The target is a bacterial protein containing a FeoA-like domain, a family associated with ferrous iron transport. The binding site comprises a largely hydrophobic loop, the strands beside it and a tail rich in tryptophan and arginine.

Target sequence: MKLSQIKIGQRFRVLKVDSEGEIGKRLVEMGFVFGAEGRVIRVALLGDPIQICLGGYNISIRKSEAEKIIVEQLPECRKIRNRHGRRWWWNR

Starting design, a helical minibinder of 85 residues: GEEEEVIELLRKTKFSEEAISEFKTLFDIVKNGSKGAKKKAKKELEEFLEQAKEDYEFTKQNNADPESIEKALYFIDLLKKIISQ

All structures here are computer models, and every effect on binding is predicted from them rather than measured. Each variant is built on the working design, the best so far, and swaps always refer to binder residues.

## Positions 15, 64 and 75

What does Phe15Tyr/Ala64Val/Phe75Ala do to the starting design?

The variant ranks worse and is dropped. Both phenylalanines originally lie against target Leu45, with Phe15 also meeting target Trp90, while Ala64 rests on target Asp48 and Pro49. The altered binder cannot be placed reliably, so its contacts are unknown and no single swap can be blamed.

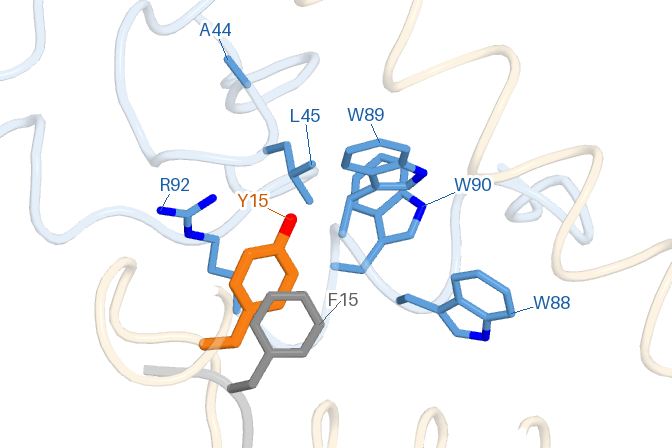
Phe15Tyr near target Ala44, Leu45 and Trp88 to Trp90, with the old side chain gray, the new one orange and target residues blue. Here and below, any dashes link polar atoms that lie close in one sampled model; the description keeps to bonds found in a majority of the models.

## Glutamine at 75

How does Phe75Gln fare on its own?

It too ranks worse, and its modelled placement is uncertain. Phe75 touches target Leu45 from the fourth helix, and a polar amide is probably a poor partner for that hydrocarbon side chain.

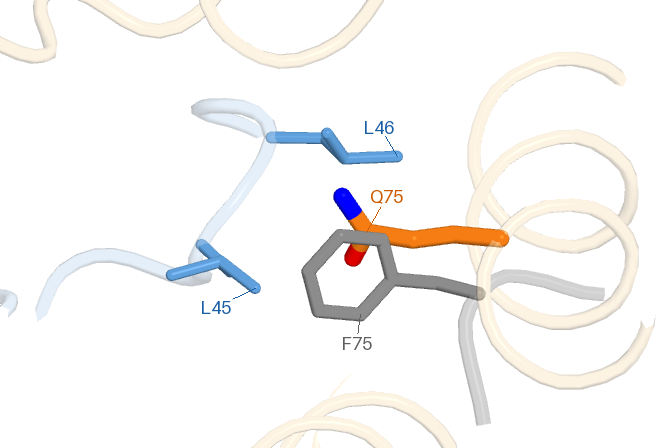
Phe75Gln beside target Leu45 and Leu46.

## Leucine at 44

Does Glu44Leu change the prediction?

The ranking stays about the same, so Glu44 remains. This third-helix glutamate has no consistent target partner at this stage, and leucine only grazes target Arg87.

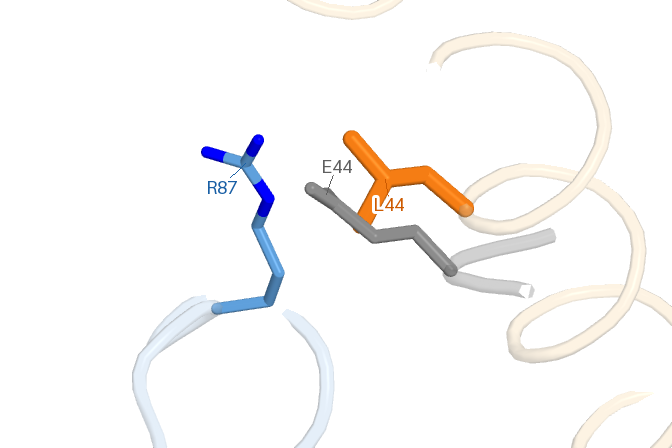
Glu44Leu with target Arg87.

## Alanine at 13

What follows from Thr13Ala, in the first helix?

Predicted affinity increases, and this becomes the working design. Alanine touches target Leu46 just as threonine does, but binder Phe48 now reaches target Leu45, and binder Phe75 reaches target Leu46. The smaller side chain may let the target's leucine pair settle closer to these rings.

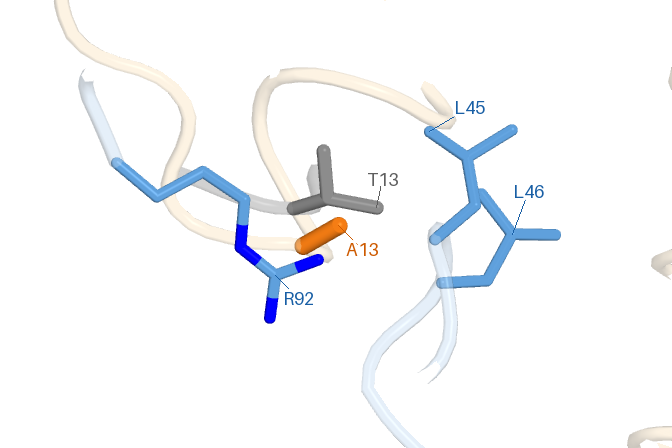
Thr13Ala with target Leu45, Leu46 and Arg92.

## Tryptophan at 15

How does the loop after the first helix take Phe15Trp?

The swap is predicted to strengthen binding and is carried forward. Tryptophan keeps phenylalanine's current contacts with target Leu45 and Trp89, reaches target Arg92 and hydrogen-bonds to the Leu45 backbone. Its broader ring and NH donor plausibly explain the gain.

Elsewhere, binder Glu22 and Glu44 engage target Trp88, and binder Glu47 forms a salt bridge with target Arg87, although binder Phe75 leaves target Leu45.

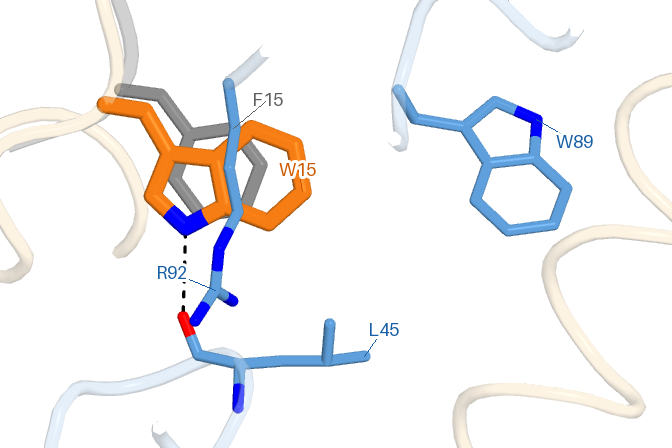
Phe15Trp among target Leu45, Trp89 and Arg92.

## Positions 1, 47 and 63

What is the effect of Gly1Ser/Glu47Asp/Asn63Gly?

Together the swaps are expected to hurt, and none is kept. Position 1 has no lasting target contact either way. The shorter Asp47 loses the salt bridge to target Arg87, and Gly63 keeps its backbone hydrogen bond to target Arg62 but lacks asparagine's side-chain bond. Either loss could matter, as could contacts lost with target Trp88 and Trp89.

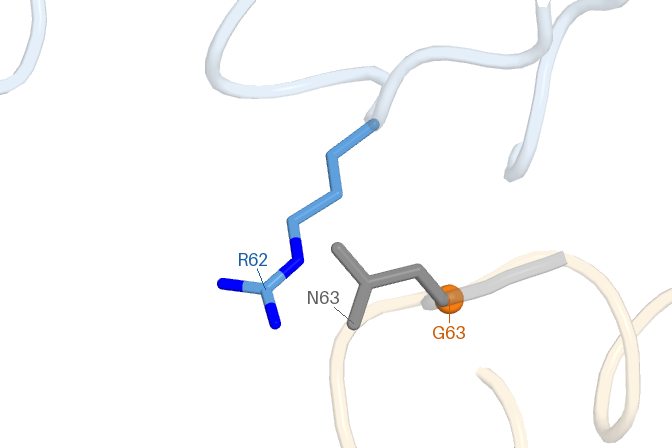
Asn63Gly beside target Arg62.

## Alanine at 65

Does the loop swap Asp65Ala make a difference?

Predicted affinity is essentially unchanged, and the working design stands. Aspartate sits near the like-charged target Asp48 but also forms a salt bridge with target Arg62. Alanine removes both interactions while keeping the backbone hydrogen bond to Asp48, so relief and loss may cancel.

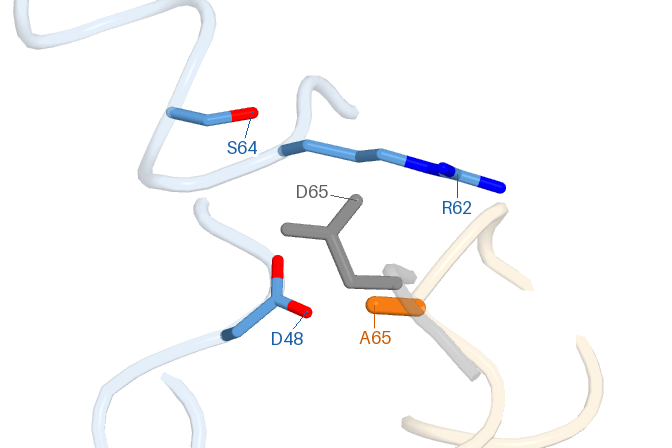
Asp65Ala with target Asp48, Arg62 and Ser64.

## Positions 19, 22 and 65

What happens with Ala19Thr/Glu22Asn/Asp65Ala?

This variant ranks better, and all three swaps enter the working design. In the second helix, Ala19 only skims the target's tail, whereas Thr19 nestles against its Trp88, Trp89 and Arg92. Asn22 retains glutamate's contact with target Trp88. Binder Ser16 also gains a hydrogen bond to the target's Arg92 backbone.

Since Asp65Ala is neutral alone, the gain probably involves the second helix, though its two swaps are not tested separately.

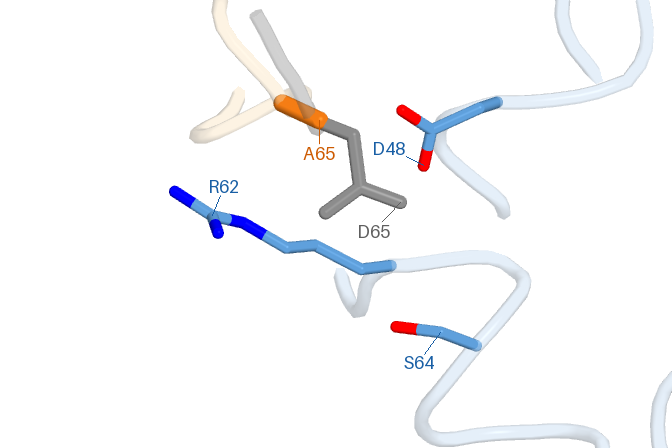
Asp65Ala, one of the three swaps, near target Asp48, Arg62 and Ser64.

## Tryptophan at 52

How does Ala52Trp, in the third helix, compare?

It ranks far worse. Alanine just brushes target Leu45, while tryptophan lies against both Leu45 and Leu46. However, binder Phe48 loses target Leu45, and binder Thr19 and Glu47 lose contacts with the tail. The bulky ring seems to disturb the fit of its neighbours, so Ala52 stays.

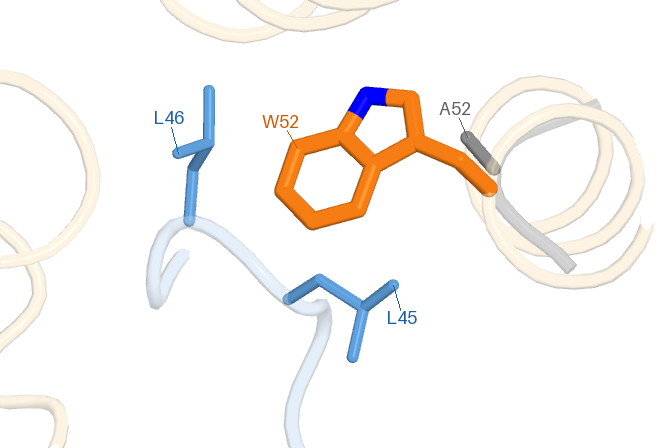
Ala52Trp beside target Leu45 and Leu46.

## Positions 44, 59 and 63

Where does Glu44Val/Thr59Arg/Asn63Ala leave the design?

By the model, it is far less likely to bind, and it is set aside. In the working design, Glu44 pairs with target Arg87 and hydrogen-bonds to target Trp88, Thr59 rests on target Pro49, and the Asn63 backbone bonds to target Arg62. Valine cannot make glutamate's polar bonds, and arginine may crowd the proline, but without a trustworthy modelled complex these remain guesses.

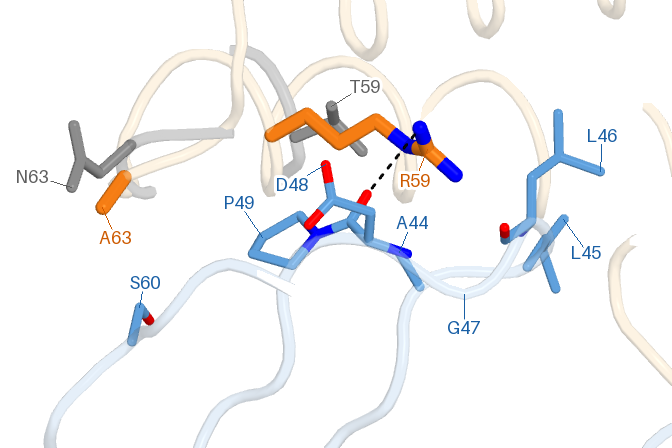
Thr59Arg and Asn63Ala near target Ala44 to Pro49 and Ser60.

## Isoleucine at 48

What does Phe48Ile do in the third helix?

Predicted affinity decreases, so Phe48 is retained. Its ring spans target Leu45 and Trp89, linking loop and tail, whereas isoleucine touches only target Trp88. Binder Ser16 and Thr19 lose tail contacts too. Hydrophobicity alone appears insufficient here.

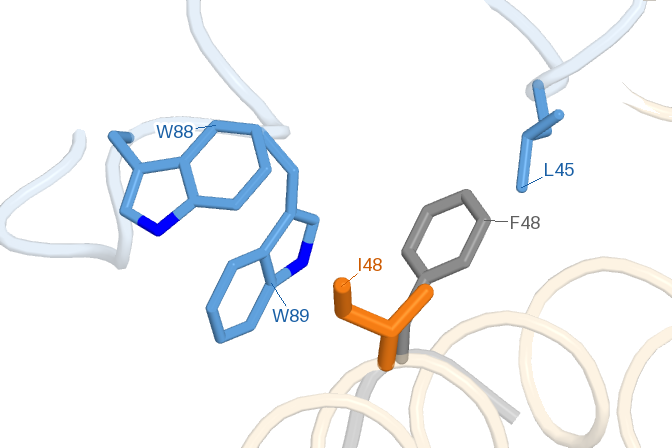
Phe48Ile with target Leu45, Trp88 and Trp89.

## Phenylalanine at 26

Does Leu26Phe shift the ranking?

It ranks about level and is not adopted. Either side chain meets target Trp88 from the second helix, so the ring brings no new partner, while binder Thr19 loses that tryptophan and binder Glu47 loses target Trp89.

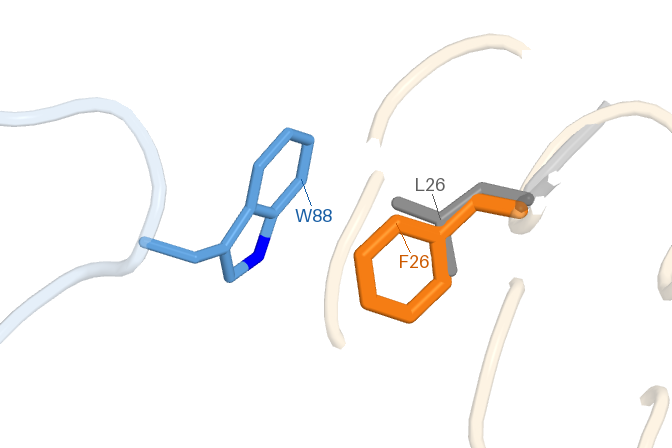
Leu26Phe beside target Trp88.

## Positions 16, 58 and 59

How does Ser16Tyr/Phe58Tyr/Thr59Ile turn out?

The combination is predicted to weaken binding and is discarded. Tyr16 touches target Lys7 and Arg92, and Ile59 keeps threonine's contact with target Pro49. Tyr58 holds target Arg42 and Pro49 but gives up target Ala44 and Gln51, while binder Asn62 parts from target Ser60. The added hydroxyl at 58 may shift this edge of the interface, though no variant isolates it.

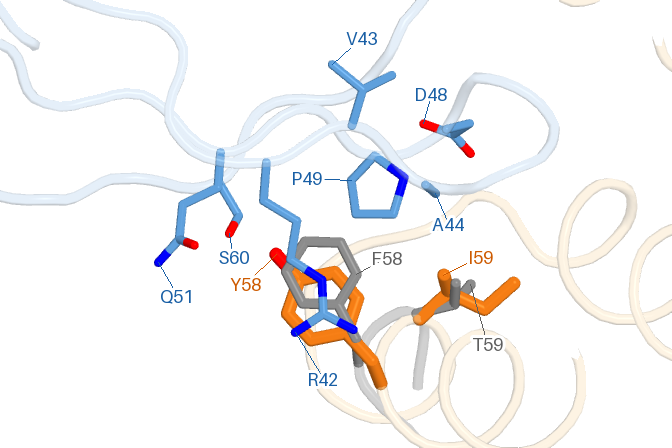
Phe58Tyr and Thr59Ile with target Arg42, Ala44, Pro49, Gln51 and Ser60.

## Tyrosine at 15

What comes of Trp15Tyr?

The variant ranks worse, and Trp15 stays. Tyrosine preserves the hydrogen bond to the target's Leu45 backbone and still touches Leu45 and Arg92, but it misses target Trp89. Binder Thr19 also loses target Trp89 and Arg92. This suggests that tryptophan's broad surface matters along with its donor group.

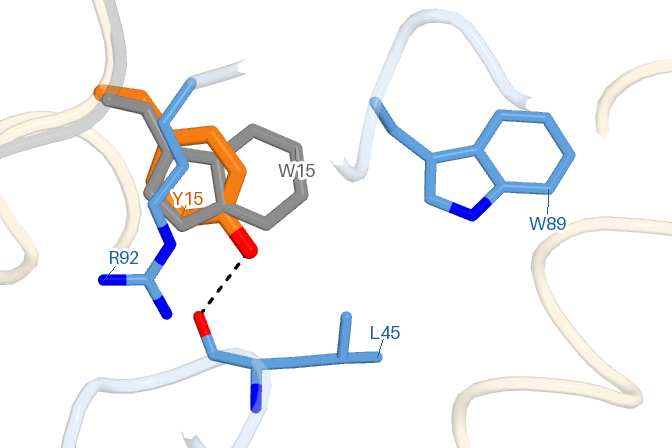
Trp15Tyr among target Leu45, Trp89 and Arg92.

## Tryptophan at 48

What is predicted for Phe48Trp?

Predicted affinity decreases sharply, and the swap is rejected. Where phenylalanine meets target Leu45 and Trp89, tryptophan finds no stable partner, and binder Ser16 and Thr19 again lose tail contacts. The larger ring probably cannot occupy the same space.

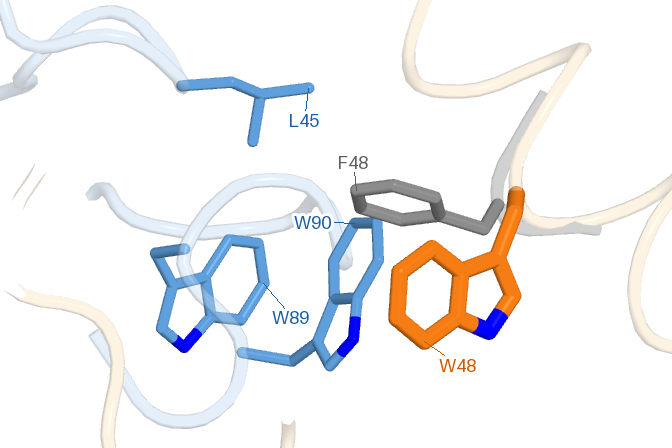
Phe48Trp with target Leu45, Trp89 and Trp90.

## Methionine at 47

How does the design respond to Glu47Met?

Its ranking hardly moves, and Glu47 is kept. Methionine gives up the salt bridge to target Arg87 but lies along that arginine and still touches target Trp89. Nonpolar contact from a long side chain may compensate for the lost charge pair.

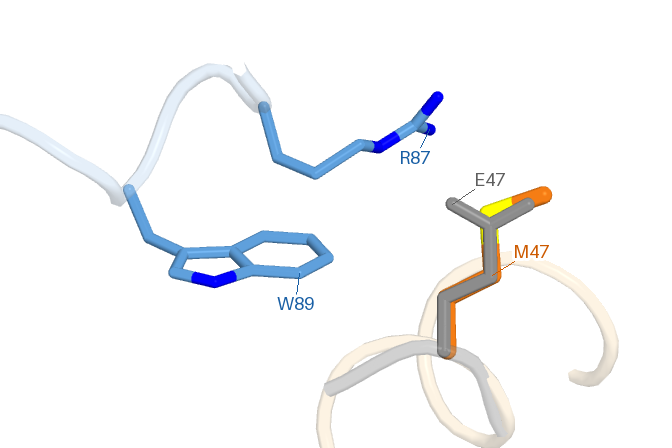
Glu47Met beside target Arg87 and Trp89.

## Glutamine at 48

Where does Phe48Gln rank?

It ranks far worse than the working design. Like isoleucine, glutamine exchanges target Leu45 and Trp89 for Trp88. A polar amide in these hydrophobic surroundings may explain the larger penalty. Taken together, the swaps here suggest that both the shape and the nonpolar character of phenylalanine count.

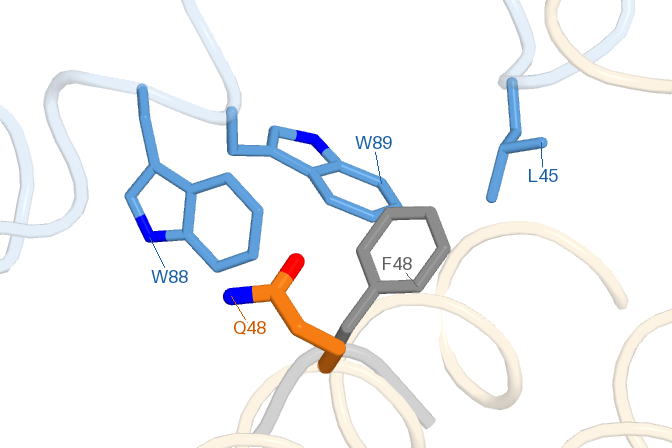
Phe48Gln with target Leu45, Trp88 and Trp89.

## Positions 15, 26 and 75

What does Trp15Met/Leu26Val/Phe75Leu bring?

The model makes this variant less likely to bind, and it is not kept. Met15 touches target Leu45 and Arg92 but loses target Trp89 and the hydrogen bond to the Leu45 backbone. Val26 still meets target Trp88, while Leu75 only grazes the leucine pair, where Phe75 rests on target Leu46. The losses at 15 fit the earlier results, but all three smaller side chains may contribute.

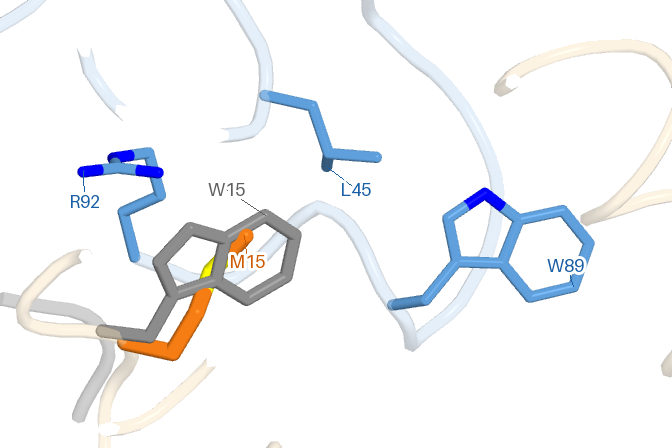
Trp15Met among target Leu45, Trp89 and Arg92.

## The resulting design

The best design overall carries Thr13Ala/Phe15Trp/Ala19Thr/Glu22Asn/Asp65Ala. It ranks far better than the start, and its interface is predicted with confidence.

Final sequence: GEEEEVIELLRKAKWSEETISNFKTLFDIVKNGSKGAKKKAKKELEEFLEQAKEDYEFTKQNNAAPESIEKALYFIDLLKKIISQ

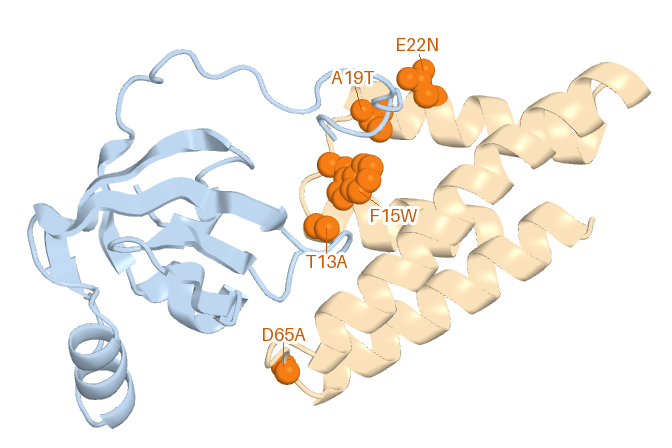
The whole final complex, with the target pale blue, the binder pale orange and side chains that differ from the start as orange spheres.

## What does this target want from a binder?

The predictions favor well-fitted aromatic rings that join the target's Leu45 to its Trp89. Tryptophan does best at binder position 15, where it also hydrogen-bonds to the target's backbone, and phenylalanine does best at 48. Around the target's leucine pair, they favor small alanines at binder positions 13 and 52, and phenylalanine at 75.

Along the target's tail, the preferred design places Thr19 and Asn22, though these are judged only as part of a group. Binder position 26 accepts leucine or phenylalanine, and 47 accepts glutamate or methionine. Across the site, binder Asp55 bonds to the target's Leu45 backbone, binder Phe58 and Thr59 cover target Pro49, and binder residues 62 to 68 supply hydrogen bonds to target Asp48, Ser60 and Arg62. Their individual importance is largely untested, although position 65 takes aspartate or alanine.

The predictions argue against glutamine at 48 or 75, tryptophan at 48 or 52, and smaller substitutes for Trp15 or Phe48. Added contact at one position is best weighed against what its neighbours lose.